Reshaping a minibinder against an acyl-CoA thioesterase

The target was an acyl-CoA thioesterase from Desulfonatronum: MEKIQSYINDNDRLARHLGIEIVAVGLGTATARMELAEEHTNSLGMAHGATLFALADLAFAAASNSHGSVAVGVQAGIHFHHSVSSGTLTATAKEVSRSRRLASYLVEVRDASDNLVATFQAMAYRKKEVLSC

The starting design was a 71-residue minibinder: SSDNLYRWYFFSGAVELFEELFDEGSTSAETLREMETAWEIALAGAIESGDPRQFATAREMRRLLLERRAQ

The predicted pose of the binder on its target:
């Protein structure tokens, strides 16, 4: 768990640039966090959809790789529910189902007031390759 | 107002998975469901891209899936 967390936090350049960090990893679960700043916002001063996608995607990446096999995303979608302009954003990824080569995940993005900002759904292809940490 | 939903498909990854599963030769229900899912993702990606080569690939994947199901 801690190895996948450190690996992602140390090596994901986009996440580093955006200030996104994995703060917890379990078997098929993960939590990512960021502080929303002005550079993350759209022309209306609200969190950019791309920012919300990046946050949710990192949580998905951690959760899907938490079993020790290399896992890559093959499908994703995001649904925006509430706008947000500042504060801590938290993405919580949970495995919905897992088979030998596929797994699906739901990620909820919430603000500091616990408002549901976005939902993210993704499917991972579970490769035979084992993660080398 | 704009759409509140965005979707993304990784065509090459879906094809890779399908080919690996097909080459294994299994007719198990789990393998057939995984092959079908990979085909559906590839087809959705082909539709999104509009690329006739991706459509041809998705069509061949469907043919192979049906062939395996008949075994």
């Amino acid at each position: 768990m801690e190895k996948i967390q450190s690996y992602i936090n140390d090596n994901d350049r986009l996440a580093r640039h955006l200030g996104i960090e994995i703060v917890a990893v379990g078997l098929g679960t993960a939590t990512a966090r960021m502080e929303l700043a002005e550079e993350h916002t759209n022309s209306l001063g609200m969190a950019h959809g791309a920012t919300l996608f990046a946050l949710a995607d990192l949580a998905f990446a951690a959760a899907s790789n938490s079993h020790g096999s290399v896992a890559v995303g093959v499908q994703a979608g995001i649904h925006f529910h509430h706008s947000v302009s500042s504060g801590t954003l938290t993405a919580t990824a949970k495995e919905v189902s897992r088979s030998r080569r596929l797994a699906s995940y739901l990620v909820e993005v919430r603000d500091a007031s616990d408002n549901l900002v976005a939902t993210f759904q993704a499917m991972a292809y579970r490769k035979k390759e084992v993660l080398s940490c | 107002s704009s759409d509140n939903l965005y979707r993304w498909y990784f065509f090459s990854g879906a094809v890779e998975l399908f080919e690996e599963l097909f080459d294994e030769g299994s007719t198990s229900a789990e393998t057939l469901r995984e092959m079908e899912t990979a085909w559906e993702i590839a087809l959705a990606g082909a539709i999104e891209s509009g690329d006739p080569r991706q459509f041809a690939t998705a069509r061949e994947m469907r043919r192979l899936l049906l062939e395996r199901r008949a075994q």

The site had two parts. Along the target's strand from Val72 to Phe80, the binder laid its own first strand, backbone to backbone. Nearby, the binder's first two helices met a hydrophobic patch formed by Leu102, Met123 and Tyr125, bordered by positively charged loops carrying Arg100, Arg101, Lys127 and Lys128. Throughout, residues numbered below 50 are the binder's, and those above are the target's.

All structures and effects on binding came from computational prediction, and none was measured. Each variant was made from the best design so far, the baseline, and compared with it.

The first variant combined Glu16Asp and Leu21Ile in the first helix. Glu16 had hydrogen-bonded to the target's Tyr125 and formed a salt bridge with Lys127, while Leu21 only grazed the two arginines. With these changes in place, the binder was predicted to bind more loosely. Ile21 gained packing on Arg101, but Asp16, one carbon shorter than glutamate, lost the salt bridge and hardly reached Tyr125, which may have been the cost.

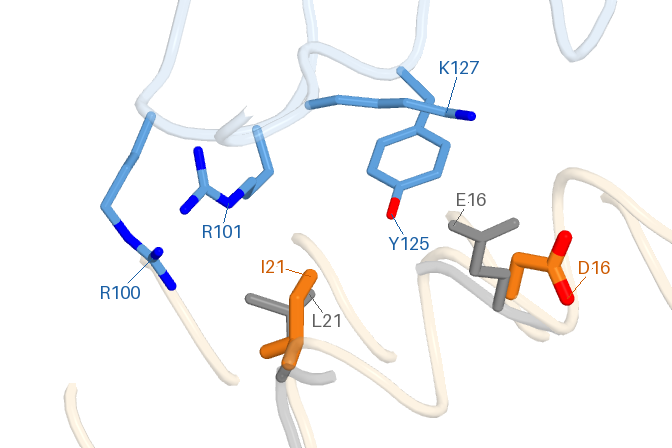
Glu16Asp and Leu21Ile near Arg100, Arg101, Tyr125 and Lys127, with old side chains gray, new ones orange and target residues blue. Throughout, dashed lines are the polar contacts of just the one model drawn; the text counts only contacts that most of the models share.

Next came Asn4Thr, in the loop before the strand, with Gly13Asn in the first helix. Asn4 had made a backbone hydrogen bond with the target's Phe80, and Gly13 had only brushed Val74 and Tyr125. Predicted affinity came out about level. Thr4 lost that bond, while Asn13 packed on Val72 and bonded to the backbone of Gly73, so loss and gain perhaps cancelled. The starting design remained the baseline.

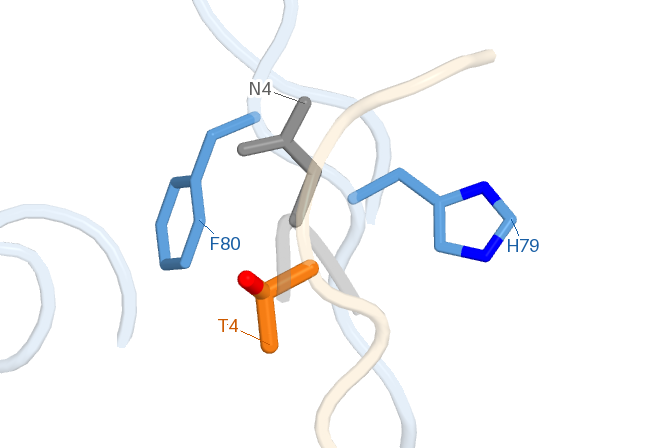
Asn4Thr beside the target's His79 and Phe80.

Tyr9Phe was paired with Glu34Asp. Tyr9, on the strand, had rested on the target's Gln75. Glu34, in the second helix, had hydrogen-bonded to Ser99 and the backbone of Arg100 and Arg101, and packed on Arg101 and Leu102. On evaluation, the pair badly hurt predicted binding. Phe9 kept its contact, but Asp34 lost both backbone bonds, suggesting that the same charge on a shorter arm could not grip this loop.

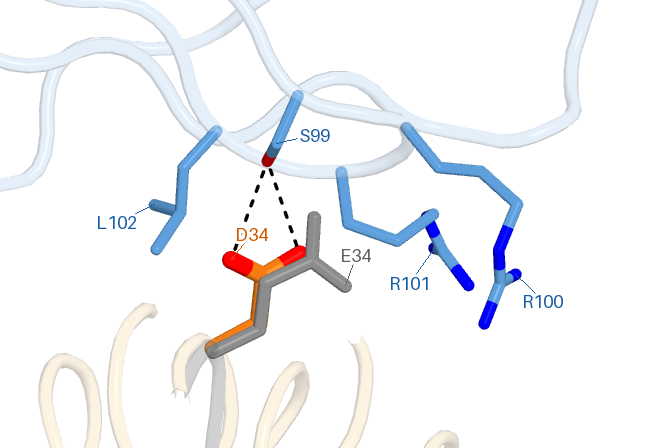
Glu34Asp at the target's Ser99, Arg100, Arg101 and Leu102.

Another variant carried Leu5Tyr and Glu24Pro. Leu5 had packed on the target's His79 from the strand, and Glu24, in the first helix, had formed salt bridges with Arg100, Arg101 and Lys128. It greatly underperformed the baseline in the prediction, and could not be placed reliably on the target. Proline removes the charge and tends to disrupt helices, making it the likelier cause, though the tyrosine could have contributed.

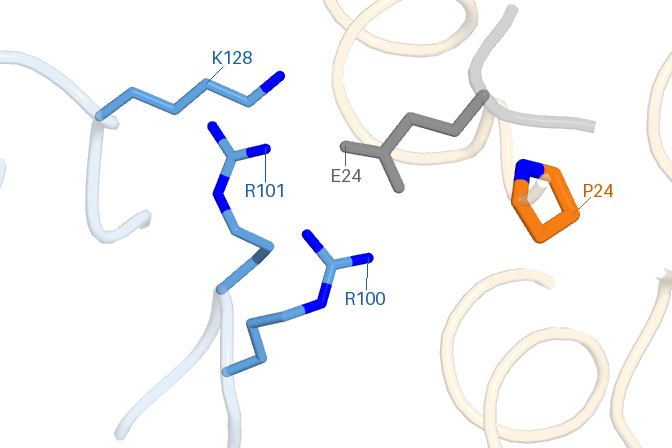
Glu24Pro near Arg100, Arg101 and Lys128, with the variant laid onto the earlier design's pose.

Glu30Leu and Thr37Phe both lay in the second helix. Glu30 had skimmed the target's Ser99 and Arg100, and Thr37 had nestled against Leu102 and Met123. The variant was expected to be much less able to bind. Leu30 found no lasting contact, and Phe37 packed on Val74 instead of the threonine's partners. The ring may have been too bulky for that space.

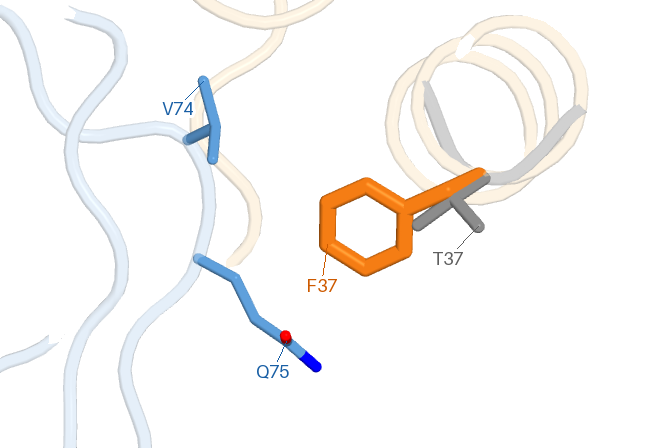
Thr37Phe with Val74 and Gln75, the old binder laid onto the new pose.

Then came Glu20Gln in the first helix and Thr31Val in the second. Glu20 had made a salt bridge with the target's Arg101 and a hydrogen bond to Tyr125, while Thr31 just reached Arg100. Set against the baseline, computed binding was far inferior, with no dependable docking. Glutamine keeps the shape of glutamate without its charge, so the salt bridge plausibly mattered, although Thr31 lost its hydroxyl at the same time.

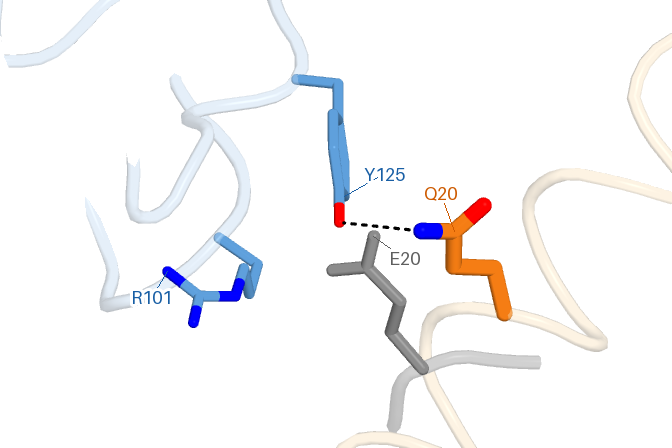
Glu20Gln near the target's Arg101 and Tyr125.

Phe10Gln was tried with Glu30Lys. Phe10, on the strand, had both paired its backbone with the target's Val74 and packed against it, while Glu30 sat at the fringe of the arginine loop. Once changed, the binder was predicted to hold much more loosely. Gln10 preserved the contacts, Lys30 made no stable ones, and the Glu16 bond to Tyr125 and Glu24 bridge to Arg101 disappeared. A positive lysine beside arginines may have been repelled.

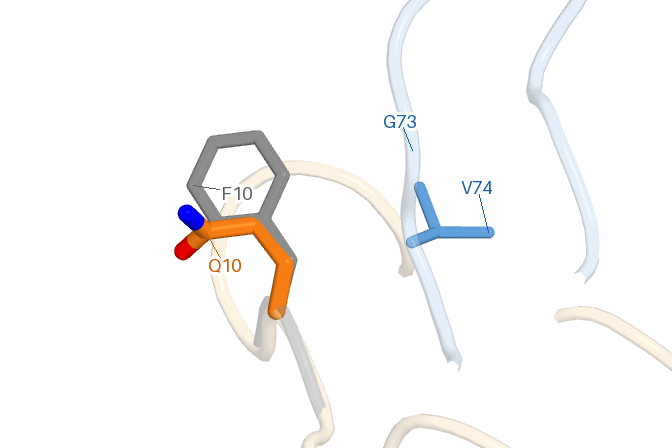
Phe10Gln beside the target's Gly73 and Val74.

Glu30Asp and Glu34Thr shortened both the lightly engaged Glu30 and the loop-gripping Glu34. The result was a large loss of predicted affinity. Asp30 scarcely met the target's Ser99, and Thr34 retained only packing on Leu102. Glu34's hydrogen bonds were gone, which again pointed to the value of a long acidic side chain there.

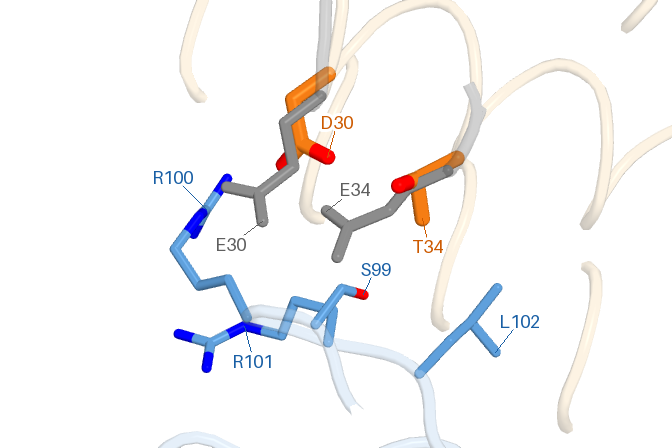
Glu34Thr and Glu30Asp at the target's Ser99, Arg100, Arg101 and Leu102.

Tyr6Leu came with Leu17Phe. Tyr6, on the strand, had paired with the backbone of the target's Ile78 and lain against Ile78 and Phe80. Leu17, in the first helix, had packed on Arg101, Leu102 and Tyr125. Together they severely hurt modelled binding, and no convincing complex emerged. A branched leucine might have covered Phe80 poorly, or the new ring might have crowded the patch, but the two could not be separated.

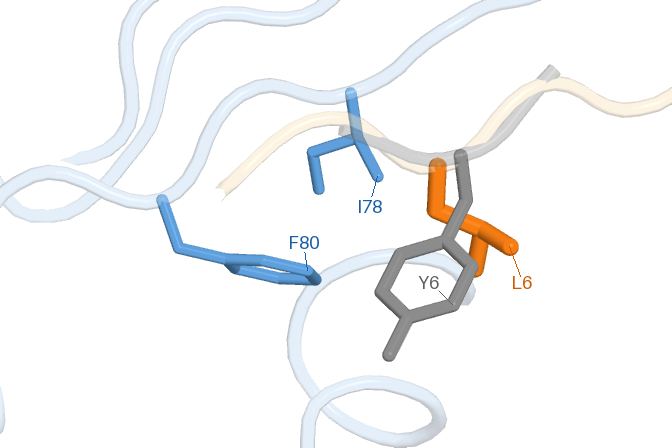
Tyr6Leu near the target's Ile78 and Phe80.

Leu5Val and Trp8Met were both strand changes. Leu5 had touched the target's His79, and Trp8 had spread over Gly73, Val74 and Gln75 while its backbone bonded to Ala76. This set underperformed the baseline in predicted binding. Val5 kept its contact, and Met8 kept the backbone bond but packed only on Phe53, in a target helix. The slim methionine probably could not replace the broad face of tryptophan.

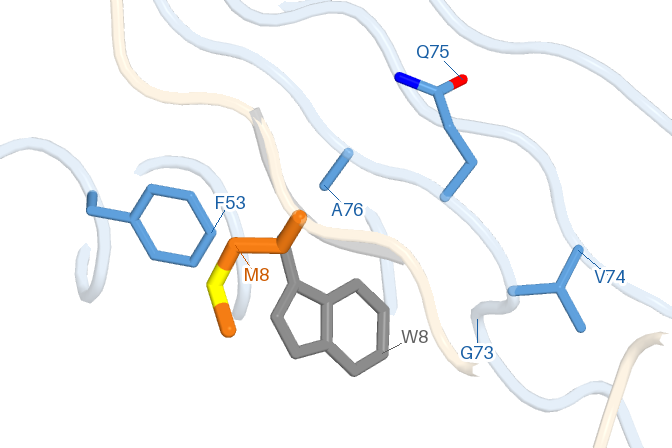
Trp8Met among the target's Phe53, Gly73, Val74, Gln75 and Ala76.

Glu16Asp returned alongside Glu34Met, altering the binder's partner for Tyr125 and Lys127 and its anchor on the Ser99 loop. The prediction left this binder far less able to bind, with its position on the target uncertain. Methionine has the length of glutamate but no carboxylate. Since the earlier Asp16 variant had suffered less, the lost hydrogen bonding at 34 seemed the larger problem.

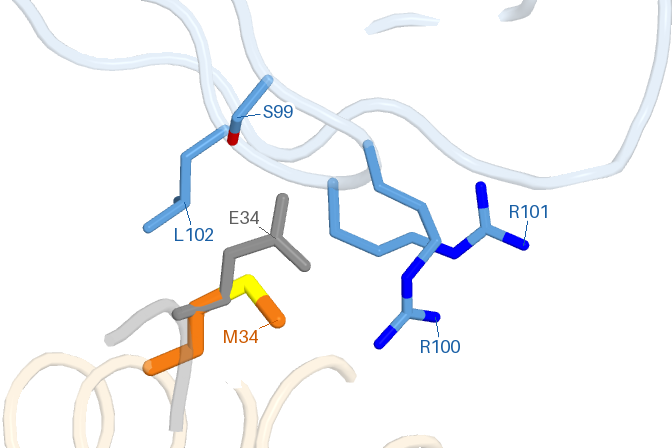
Glu34Met near the target's Ser99, Arg100, Arg101 and Leu102.

Tyr6Arg and Phe10Asn replaced two aromatic residues of the strand, which had lain on the target's Ile78 and Phe80 and on Val74, respectively. Against the baseline, predicted binding was superior, and this variant became the new baseline. Arg6 preserved the tyrosine's contacts, presumably through its long aliphatic stem. Asn10 kept Val74 and added a hydrogen bond to the backbone of Gly73, which the longer glutamine had not made. Either change could have helped. Elsewhere, Leu21 now packed on Arg101 and Glu30 bonded to the backbone of Arg100. The Glu16 bond to Tyr125 and Glu24 bridge to Arg101 vanished here too, so their loss alone could hardly explain the Phe10Gln and Glu30Lys result.

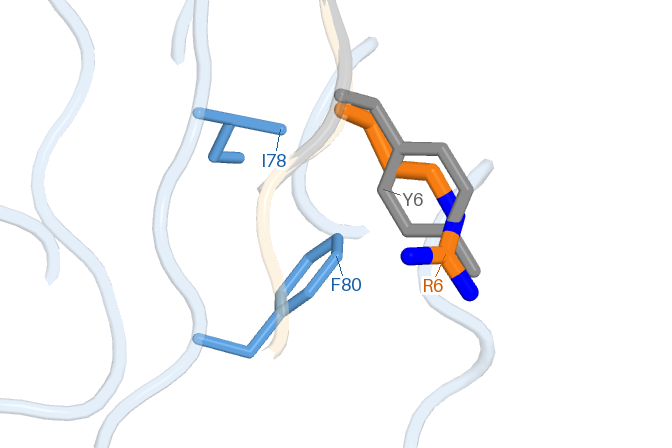
Tyr6Arg beside the target's Ile78 and Phe80.

On this baseline, Leu17Phe was combined with Glu30Gln. Leu17 still lay on the target's Arg101, Leu102 and Tyr125, and Glu30 had its new bond to Arg100. With both changes, the binder was expected to bind more loosely. Phe17 touched the same residues, but Gln30 gave up the bond, and Glu34 lost Ser99 while gaining a salt bridge to Arg100. With other contacts both gained and lost, no single cause stood out.

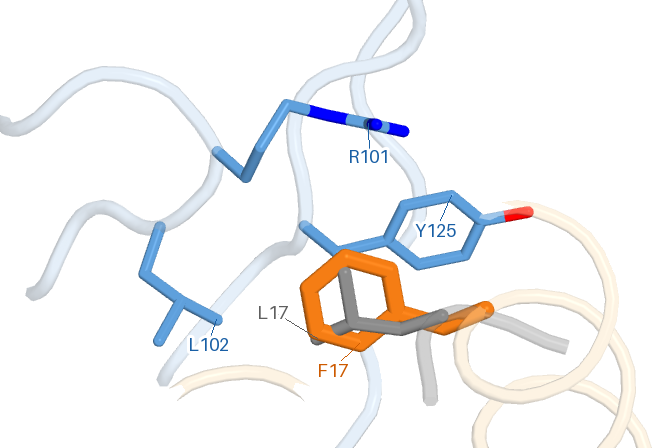
Leu17Phe against the target's Arg101, Leu102 and Tyr125.

Trp8Phe and Leu17Ala shrank two side chains. Trp8 by now covered the target's Phe53 as well as Gly73 through Gln75, and Leu17 filled the space by Arg101, Leu102 and Tyr125. Predicted affinity fell sharply. Phe8 kept only the backbone bond to Ala76, and Ala17 touched only Tyr125. Losing packing in both parts of the site at once was the likely reason.

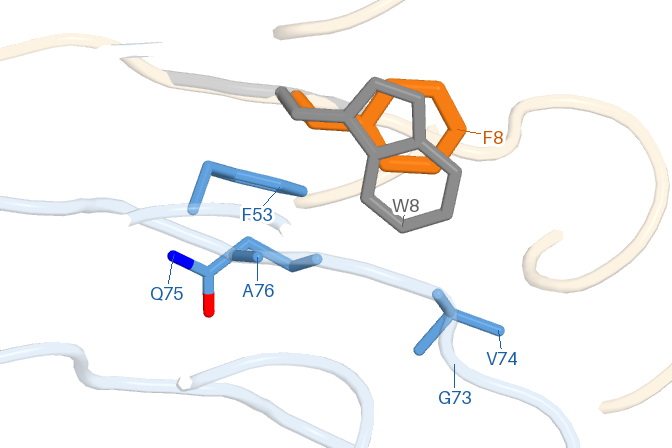
Trp8Phe among the target's Phe53, Gly73, Val74, Gln75 and Ala76.

Leu17Ala was also paired with Ala38Leu. Leu17 had those same contacts on the patch, whereas Ala38, in the second helix, had no consistent contact with the target. When evaluated, the pair helped predicted binding, and it became the baseline. Ala17 again touched only Tyr125, but Leu38 reached Val74 and Leu102, and Leu21 settled onto Tyr125. The new leucine seemed to take over Leu102 from the other helix, perhaps using room that the alanine freed. Glu24 regained Arg101, while Glu16 lost its hold on Tyr125 and Lys127, so those contacts appeared dispensable here.

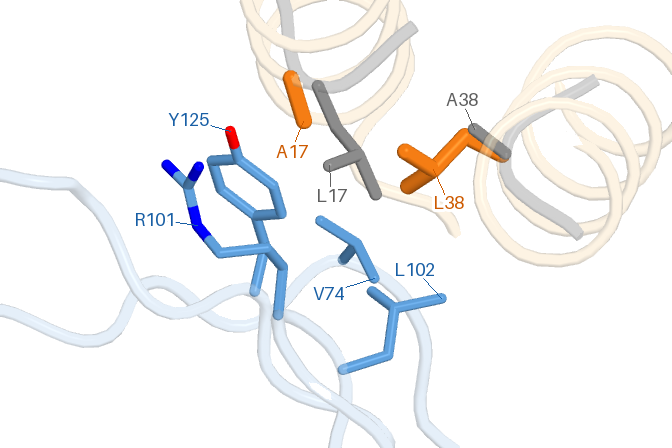
Leu17Ala and Ala38Leu with the target's Val74, Arg101, Leu102 and Tyr125.

From there came Glu30Tyr and Leu38Asn. Glu30 had bonded to and packed on the target's Arg100, and Leu38 had spanned Val74 and Leu102. The set fell far short of the baseline in the prediction, and no trustworthy pose was found. A polar amide probably suited those hydrophobic neighbors poorly, especially with only alanine at 17, though removing the acid at 30 may have added to the damage.

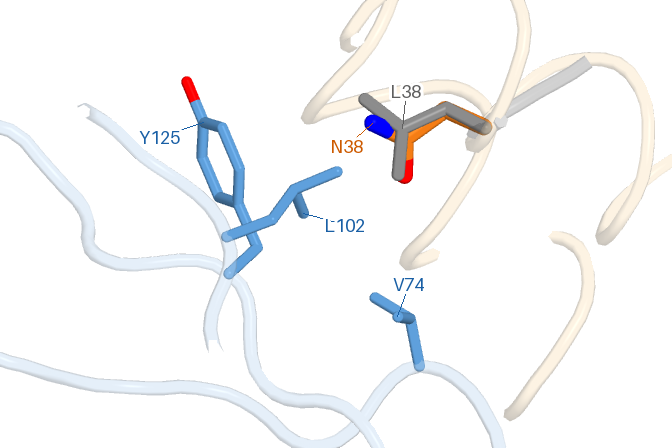
Leu38Asn near Val74, Leu102 and Tyr125, with the variant laid onto the earlier design's pose.

Leu21Asn was joined with Glu34Phe. Leu21 had packed on the target's Arg101 and Tyr125, and Glu34 still held the loop from Ser99 to Arg101. The binder was predicted to be much less able to bind. Asn21 hydrogen-bonded to Arg101 and Tyr125, and Phe34 packed on both and on Leu102. However, the hydrogen bonds from 34 were lost, as were the salt bridges from Glu20 to Arg101 and Glu24 to Arg100. The new contacts apparently could not replace that polar network.

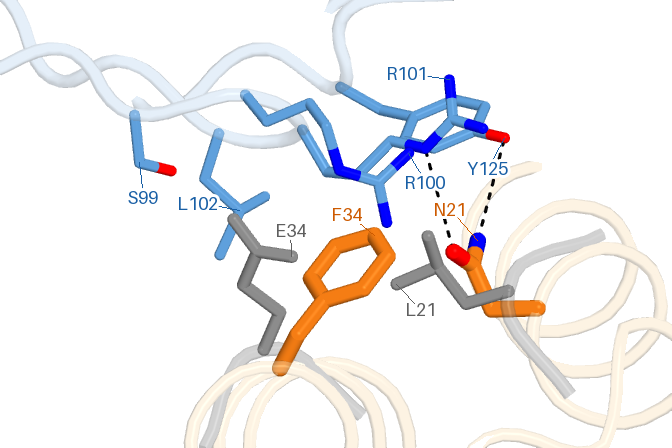
Glu34Phe and Leu21Asn with the target's Ser99, Arg100, Arg101, Leu102 and Tyr125.

The best design overall carried Tyr6Arg, Phe10Asn, Leu17Ala and Ala38Leu, and was predicted to bind far better than the start, with a confidently modelled interface. Its sequence was: SSDNLRRWYNFSGAVEAFEELFDEGSTSAETLREMETLWEIALAGAIESGDPRQFATAREMRRLLLERRAQ

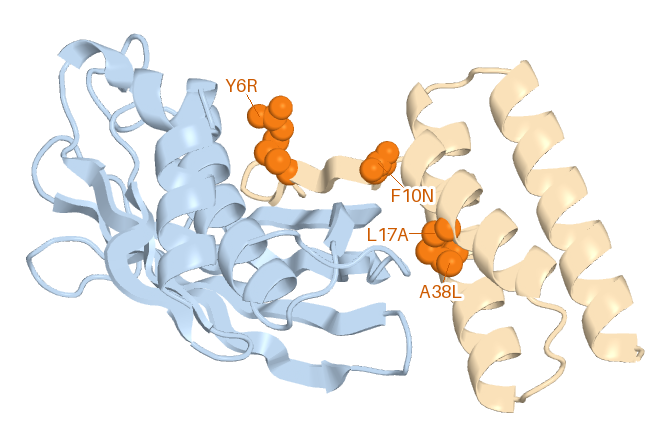
The final complex, with the target pale blue, the binder pale orange and side chains that differ from the start as orange spheres.

Changes always came in pairs, so the lessons for single positions remained inferences. Along the target's strand, the predictions favored backbone pairing from binder positions 4, 6, 8 and 10, with a long side chain such as arginine at 6, tryptophan at 8 and asparagine at 10 to reach Gly73. Over Val74, Leu102, Met123 and Tyr125, they favored modestly sized packing residues: leucine at 21, threonine at 37, isoleucine at 41, and leucine at 38 together with alanine at 17.

Facing the target's positive loops, they favored glutamates at 20, 24, 30 and above all 34, where every replacement came with a large predicted loss. What they counseled against was shortening or neutralizing those acids, shrinking Trp8, crowding 17 or 37 with a ring, and putting a polar side chain at 38.